# Nanobody variants against a Streptomyces tail assembly chaperone

The target was a tail assembly chaperone from Streptomyces, or possibly one domain of it. Its site was mostly helical, with a few loop residues, and mixed hydrophobic side chains with polar and charged ones.

Target sequence: MAILDFKALLAEAEKAPALELKGLKGETIKLRRFENLPGADFKSVLKYIDIIQSEKVSEEGKIDAMDKCLVAAADKKDGLRDALDKLPMSARNQVFTAWMEEGEAGNS

Starting nanobody (VHH) sequence: QLQLVESGGGLVQAGGSMRLSCAASGFVSHYLMGWHRQAPGKQRELVAAILLIVTNYDDSVKGRFTISRDNTKNTVYLQMNSLKVEDTAVYYCARLDFITGEPDYWGQGTQVTVSS

Predicted starting complex, target first:
């Protein structure tokens, strides 16, 4: 008989983050891989990905949606949100791109 | 450099179906990928896009075309059903910039011809 332990499943999902960030106060912020997001965060990312693909949304609006994807993926959501609010669009785009690329390249 | 190679085009009767494939030389699963088409005398237009599991379609193909991806094969697909003569075009696979939506990489294209 197999037993599935939700705590063990959660712990396994968090072992290999896509990306680690050094926050503005020196804290480590871990960005979970898309495939490892808790269900509520997963749904949030899908919503914002839809916004990113929209032809009707400004570049600034897409960067804002990218920020929200990152916050959904983060273990320390408030800290990341505050840090992103202080960064220029180019840096925020860089973090989003790194999160997507590390999900592709950095997990093997 | 990422290389994209389209295949699966050809001649098909109106009302028919066809599946296009886009083989990528690298990972595409976390990138914005799109199918574009260019009919004679017209500009290239985005037909379908996929990022992660989220898809988007031009209104002219909704309900008839489906974009999908097989990450184990680094391949993007376009399933085209209920084809119309106006779907005749060269179809291109592309990787698109997240912000601008403009292609960073294109394939060579594959011809789809729909006869009445």
């Amino acid at each position: 008989m197999a037993i599935l332990d939700f705590k063990a499943l959660l712990a396994e999902a968090e072992k290999a983050p896509a990306l680690e960030l050094k926050g503005l106060k020196g804290e480590t912020i871990k960005l979970r891989r898309f495939e490892n997001l808790p269900g509520a965060d997963f749904k949030s990312v899908l919503k914002y990905i839809d916004i990113i693909q929209s032809e009707k949304v400004s570049e600034e609006g897409k960067i804002d949606a990218m920020d929200k994807c990152l916050v959904a993926a983060a273990d320390k959501k408030d800290g990341l949100r505050d840090a992103l609010d202080k960064l220029p669009m180019s840096a925020r785009n860089q973090v989003f791109t790194a999160w997507m690329e590390e999900g592709e390249a950095g997990n093997s | 450099q990422l290389q994209l190679v389209e295949s699966g085009g050809g001649l098909v009767q109106a009302g028919g179906s066809m599946r296009l494939s886009c083989a990528a030389s690298g990972f595409v699963s976390h990138y914005l990928m799109g199918w574009h088409r260019q009919a004679p005398g017209k500009q290239r237009e985005l037909v379908a896009a996929i990022l992660l599991i989220v898809t988007n379609y031009d209104d002219s193909v909704k309900g008839r075309f489906t974009i999908s991806r097989d990450n184990t094969k680094n391949t993007v697909y376009l399933q085209m059903n209920s084809l119309k003569v106006e779907d005749t075009a060269v179809y291109y696979c592309a990787r698109l910039d997240f912000i601008t939506g403009e292609p960073d990489y294109w394939g060579q294209g594959t011809q789809v011809t729909v006869s009445s």

Numbering is sequential along each chain and follows no antibody scheme. Every structure, and every gain, loss or neutral effect, was computed rather than measured.

## p.His30Arg/p.Ile99Leu

The mutations p.His30Arg/p.Ile99Leu improved predicted binding relative to the start. In CDR1, His30 had hydrogen-bonded to target Glu35, and the positively charged Arg30 made this a salt bridge. In CDR3, Leu99 kept target Glu59 and Met66 but traded Ile63 and a backbone hydrogen bond with Lys62 for Met89 and Asn93. Charge pairing plausibly helped, though neither mutation was tested alone. The mutant became the current lead.

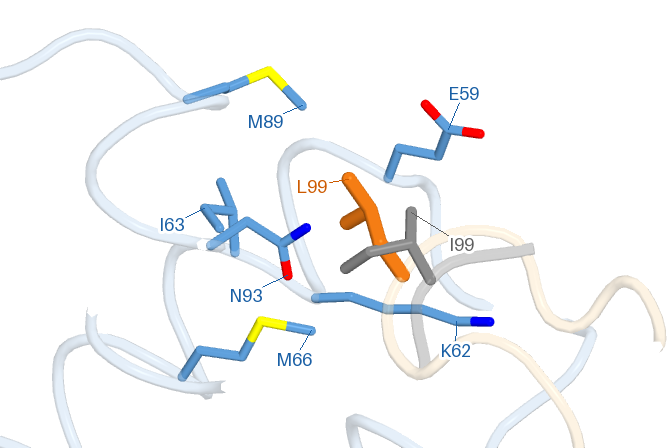
The p.Ile99Leu site, with the old side chain gray, the new one orange, and target residues including Glu59, Met66 and Met89 blue. In every panel, a dashed line is a polar contact in that particular model; only those that persist from model to model count as bonds in the text.

## p.Ser29His/p.Leu99Ile

Under p.Ser29His/p.Leu99Ile, predicted affinity went down. His29 rested against target Glu104, which serine had only grazed, while binder Arg30 lost its packing there. Ile99 regained target Ile63 and Lys62 but left Met66 and Met89. Crowding in CDR1 or the altered CDR3 packing could have been responsible. Neither mutation was kept.

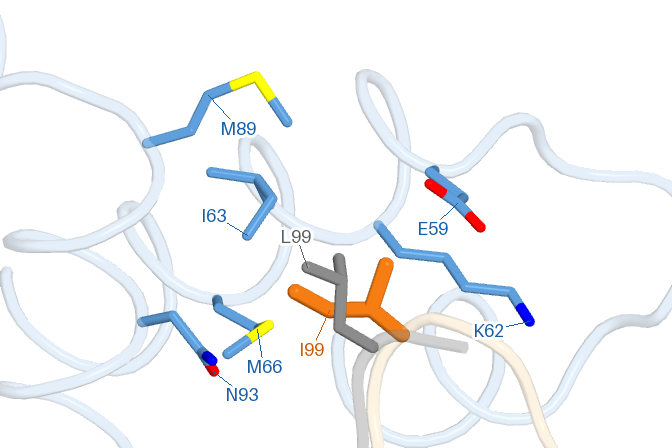
The p.Leu99Ile site with target Lys62, Ile63, Met66 and Met89.

## p.Phe27Ser/p.Leu99Val

The prediction for p.Phe27Ser/p.Leu99Val was a neutral change. Ser27 replaced ring packing against target Glu104 and Ala105 with a hydrogen-bonded contact to Glu104. Val99 exchanged target Met89 and Asn93 for Ile63 and a backbone bond with Lys62. The trades apparently balanced, and the current lead stayed.

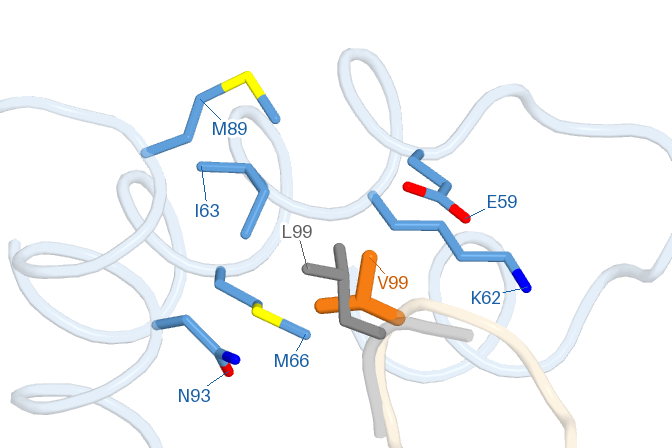
The p.Leu99Val site with target Glu59, Ile63 and Met66.

## p.Ile53Tyr/p.Phe98Met

With p.Ile53Tyr/p.Phe98Met, modelled binding weakened relative to the current lead. Tyr53 in CDR2 added target Phe34 to its contacts with Phe42 and Leu46. Met98 in CDR3 held target Phe96 and Met100 but lost Thr97. A flexible chain may cover that helix less well than a ring, although the tyrosine could also have cost something. Both were dropped.

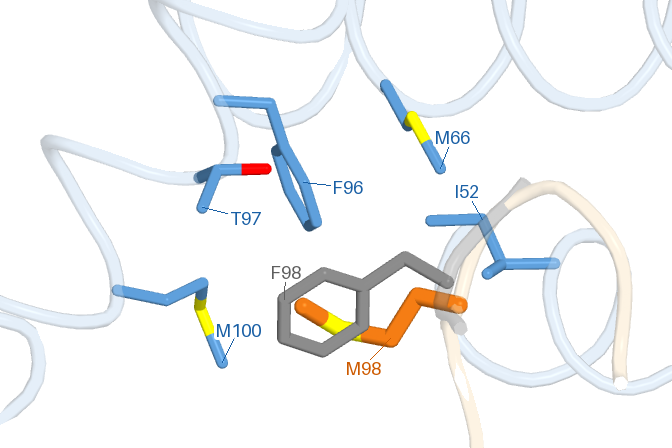
The p.Phe98Met site with target Phe96, Thr97 and Met100.

## p.Phe98Trp/p.Gly101Asn

Under p.Phe98Trp/p.Gly101Asn, computed affinity rose. Trp98 retained the phenylalanine's partners, added target Ile52 and Met66, and made a backbone hydrogen bond with Lys62. Where Gly101 had made no lasting contact, Asn101 touched target Glu55 and hydrogen-bonded to Lys62 and the Gln53 backbone. Broader hydrophobic coverage, the new polar bonds or both seemingly outweighed the loss of CDR2 backbone bonds to target Gln53. This mutant became the current lead.

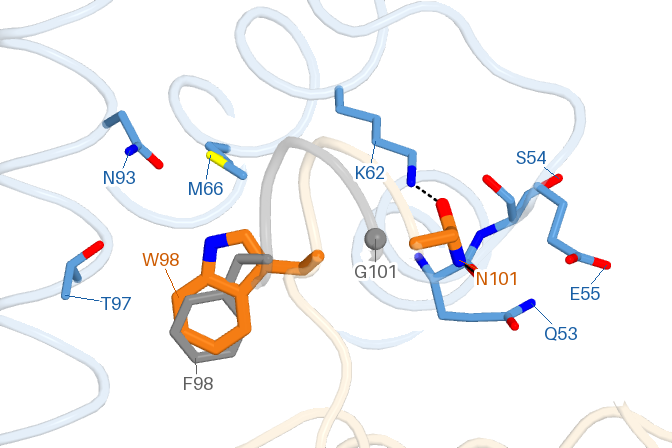
The p.Phe98Trp/p.Gly101Asn sites with target Gln53, Glu55, Lys62 and Met66.

## p.Arg30Phe/p.Tyr31Gly

The pair p.Arg30Phe/p.Tyr31Gly was a large predicted setback. The mutant could not be placed reliably on the target, so its contacts were unknown. In the current lead, Arg30 paired with target Glu35 and Tyr31 hydrogen-bonded to target Glu101. Neither phenylalanine nor glycine offers a side-chain donor to this acidic patch, a possible reason for the result. The pair was discarded.

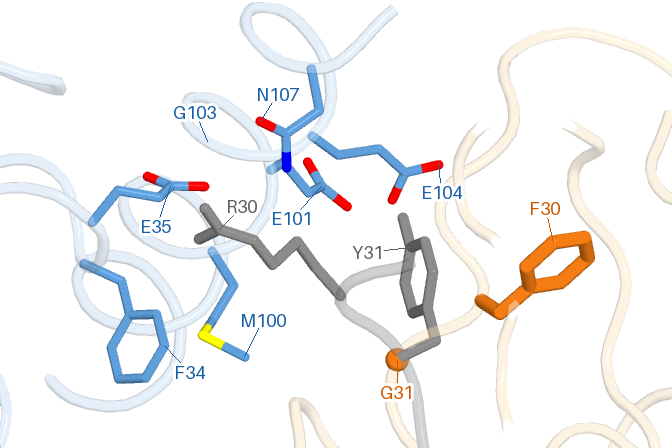
The p.Arg30Phe/p.Tyr31Gly mutant laid onto the earlier design's pose, with target Glu35, Glu101 and Glu104.

## p.Leu51Tyr/p.Leu99Trp

The mutations p.Leu51Tyr/p.Leu99Trp greatly weakened predicted binding. Tyr51 left target Gln53 and hydrogen-bonded to the Met100 backbone, while Trp99 gained target Lys62 and Met89 and lost Asn93. Meanwhile, binder Phe27, Arg30 and Tyr31 lost contacts with target Glu104, Met100 and Glu101, respectively. The larger rings may have shifted the nanobody at the expense of CDR1. The current lead stood.

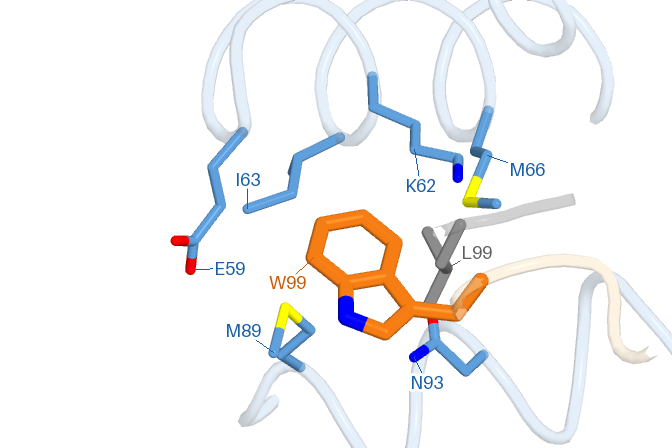
The p.Leu99Trp site with target Lys62, Ile63, Met66 and Met89.

## p.Leu52Tyr/p.Val54Ile

Under p.Leu52Tyr/p.Val54Ile, expected affinity fell sharply, and no dependable binding arrangement emerged. Binder Leu52 had sat among target Phe34, Ile49 and Met100, and binder Val54 against target Leu46, Ile49 and Asp50. This largely hydrophobic surface may have lacked room for extra bulk or a hydroxyl group. Neither mutation was retained.

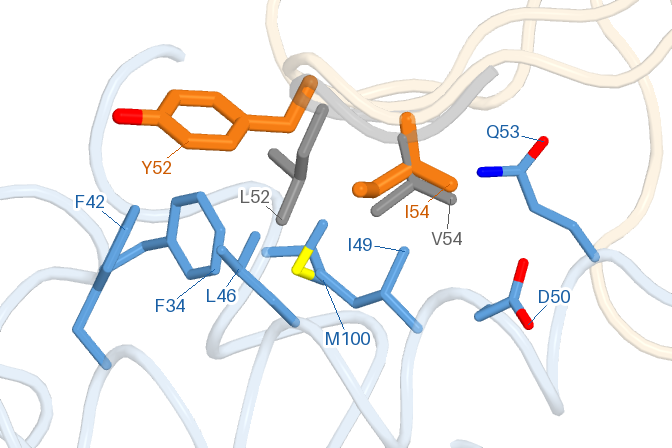
The p.Leu52Tyr/p.Val54Ile sites with target Phe34, Leu46, Ile49 and Met100.

## p.Trp98Thr/p.Asn101Ser

For p.Trp98Thr/p.Asn101Ser, the computed result was a major setback. Thr98 only brushed target Ile52, Met66 and Phe96, which tryptophan had covered. Ser101 still bonded to target Lys62 but lost Gln53 and Glu55. The shorter side chains probably left gaps that restored CDR2 backbone bonds to target Gln53 could not offset. The mutant was set aside.

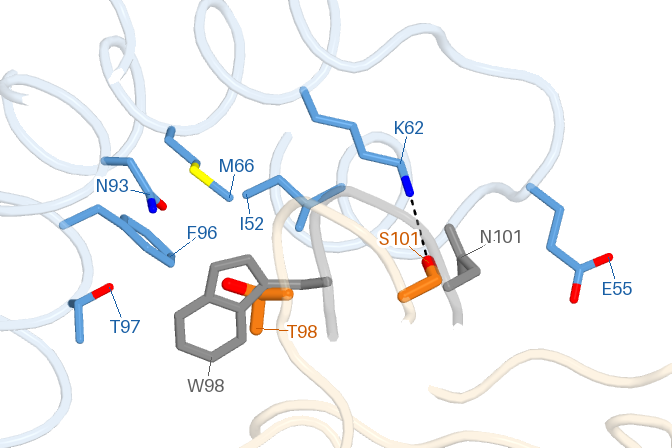
The p.Trp98Thr/p.Asn101Ser sites with target Ile52, Glu55, Lys62 and Phe96.

## p.Phe27Ser/p.Leu99Ile

With p.Phe27Ser/p.Leu99Ile, predicted binding was essentially unchanged. Ser27 swapped packing on target Glu104 for a hydrogen bond, and Ile99 met the same target residues as leucine: Glu59, Ile63, Met66 and Asn93. Both looked like even exchanges, and the current lead remained.

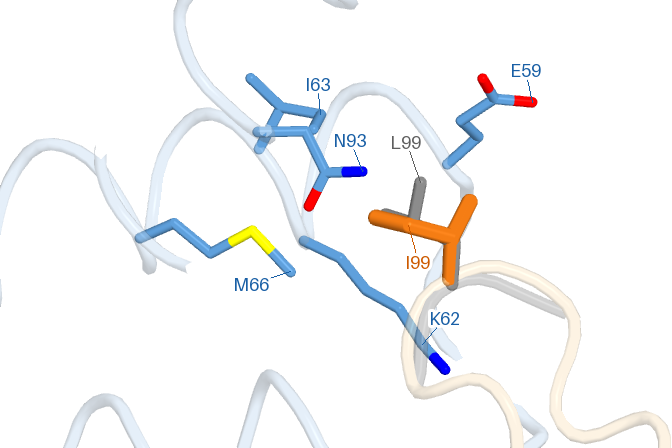
The p.Leu99Ile site with target Glu59, Ile63, Met66 and Asn93.

## p.Trp98Met/p.Leu99Ile

Under p.Trp98Met/p.Leu99Ile, modelled affinity dropped steeply. Met98 kept target Ile52 and Phe96 but lost Met66, Thr97 and Met100. Ile99 gave up target Asn93 and gained a backbone bond with Lys62. Since the preceding mutant had tolerated Ile99, losing the broad indole ring was the likelier cause, though it was not tested alone. Both mutations were dropped.

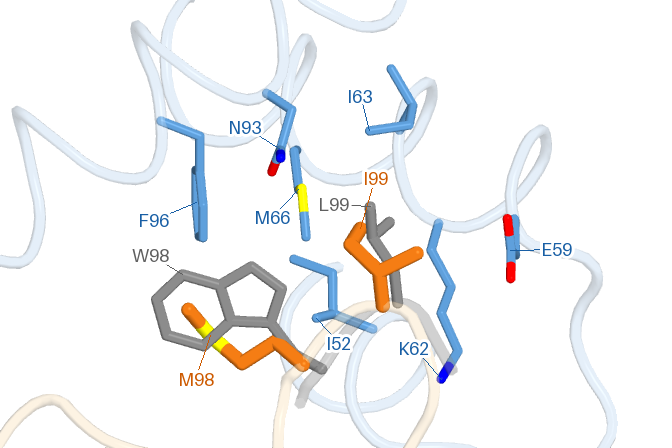
The p.Trp98Met/p.Leu99Ile sites with target Ile52, Ile63, Met66 and Phe96.

## p.Phe27Ser/p.Arg30Lys

The pair p.Phe27Ser/p.Arg30Lys amounted to a predicted setback. Ser27 again hydrogen-bonded to target Glu104, as in the neutral mutants. Lys30 stayed against target Met100 and Glu104 but lost Gly103 and the Glu35 salt bridge. Positive charge alone may not have replaced arginine's reach and forked hydrogen-bonding group. The current lead was kept.

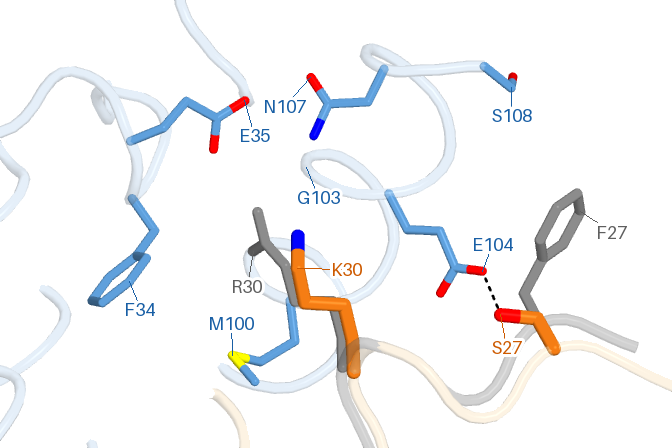
The p.Phe27Ser/p.Arg30Lys sites with target Glu35, Met100 and Glu104.

## p.Tyr31His/p.Ala49Leu

The mutations p.Tyr31His/p.Ala49Leu improved computed binding over the current lead. His31 only grazed target Glu101, to which tyrosine had hydrogen-bonded. Binder Leu49 brushed target Gln53, whereas alanine had made no stable contact. The binder's framework Leu46 gained target Glu55, while binder Leu99 lost target Met66 and Asn93. These contacts did not explain the gain. The mutant became the current lead.

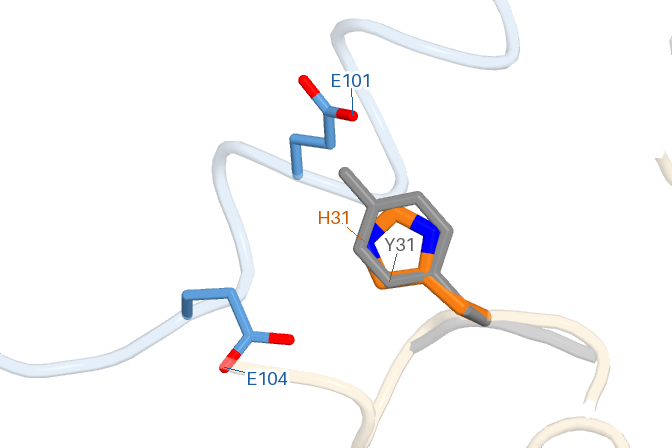
The p.Tyr31His site with target Glu101 and Glu104.

## p.Leu51Ile/p.Ile53Val

Under p.Leu51Ile/p.Ile53Val, predicted affinity declined. Ile51 added target Met100 to Ile49 and Gln53, and Val53 still touched target Leu46, but the framework contact with target Glu55 disappeared. Altered branching and size may have changed how CDR2 sat, though the contacts gave no clear reason. Neither mutation was carried forward.

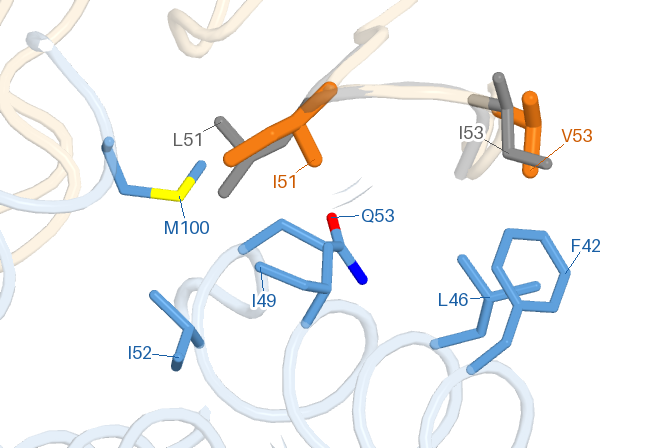
The p.Leu51Ile/p.Ile53Val sites with target Leu46, Ile49, Gln53 and Met100.

## p.Ile50Gln/p.Trp98Tyr

The modelled outcome of p.Ile50Gln/p.Trp98Tyr was a setback. Gln50, like isoleucine, hardly reached target Gln53. Tyr98 retained target Phe96, Thr97 and Met100 but lost Ile52, Met66 and the hydrogen bonds with Lys62 and Asn93. Binder Asn101 also let go of target Gln53 and Glu55. The smaller ring seemed unable to span the site, although Gln50 may have contributed. The current lead stayed.

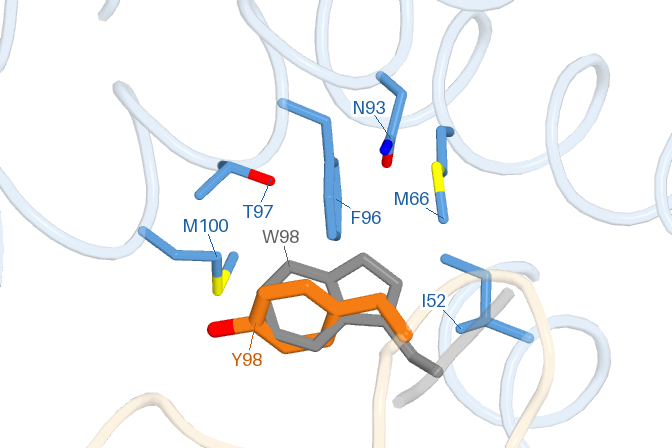
The p.Trp98Tyr site with target Ile52, Met66, Asn93 and Phe96.

## p.Leu32Gln/p.Leu99Asn

With p.Leu32Gln/p.Leu99Asn, predicted binding was much weaker than the current lead's, and the modelled complex was too uncertain to interpret. Leu32 had skimmed target Gln53, and Leu99 had rested on target Glu59 and Ile63. Polar amides might have spoiled hydrophobic packing at the interface or within the nanobody. The mutant was discarded.

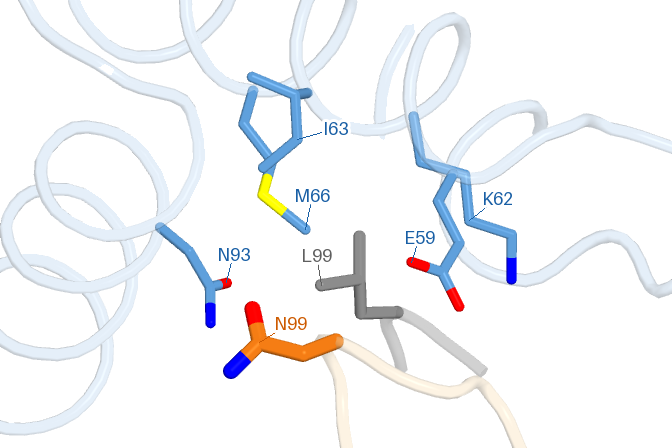
The p.Leu99Asn mutation laid onto the earlier design's pose, with target Glu59, Ile63 and Met66.

## The best design and what the target favored

The best design carried p.His30Arg/p.Tyr31His/p.Ala49Leu/p.Phe98Trp/p.Ile99Leu/p.Gly101Asn. Its predicted binding was far better than the start's, and its interface was modelled with confidence.

Final sequence: QLQLVESGGGLVQAGGSMRLSCAASGFVSRHLMGWHRQAPGKQRELVALILLIVTNYDDSVKGRFTISRDNTKNTVYLQMNSLKVEDTAVYYCARLDWLTNEPDYWGQGTQVTVSS

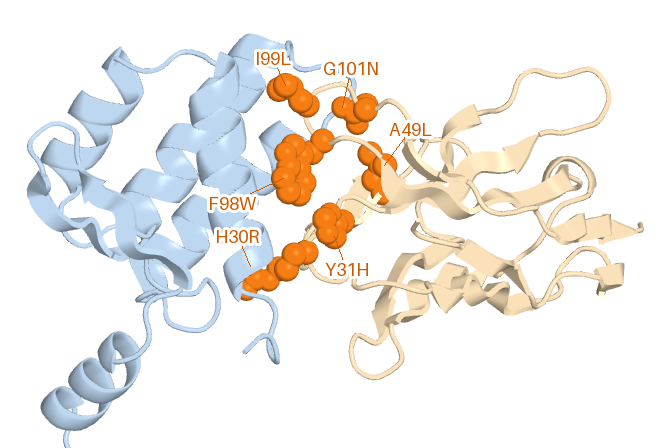
The whole final complex, with the target pale blue, the binder pale orange, and side chains that differ from the start as orange spheres.

The predictions favored tryptophan at binder position 98, spanning target Ile52, Met66, Phe96, Thr97 and Met100. Around it, they favored binder Asn101 for hydrogen bonds with target Gln53 and Lys62, and binder Arg30 for a salt bridge with target Glu35. CDR2 did best with aliphatic Leu51, Leu52, Ile53 and Val54 over the surface around target Leu46 and Ile49. Binder position 99 appeared to accept leucine, isoleucine or valine, and position 27 phenylalanine or serine. Binder His31 and Leu49 were favored together, for unclear reasons.

Because every mutant changed two residues, advice on single positions remains an inference. Within that limit, the predictions argued against smaller side chains at binder position 98, replacing Arg30, enlarging or reshaping residues 51 to 54, and putting a very bulky or polar residue at 99.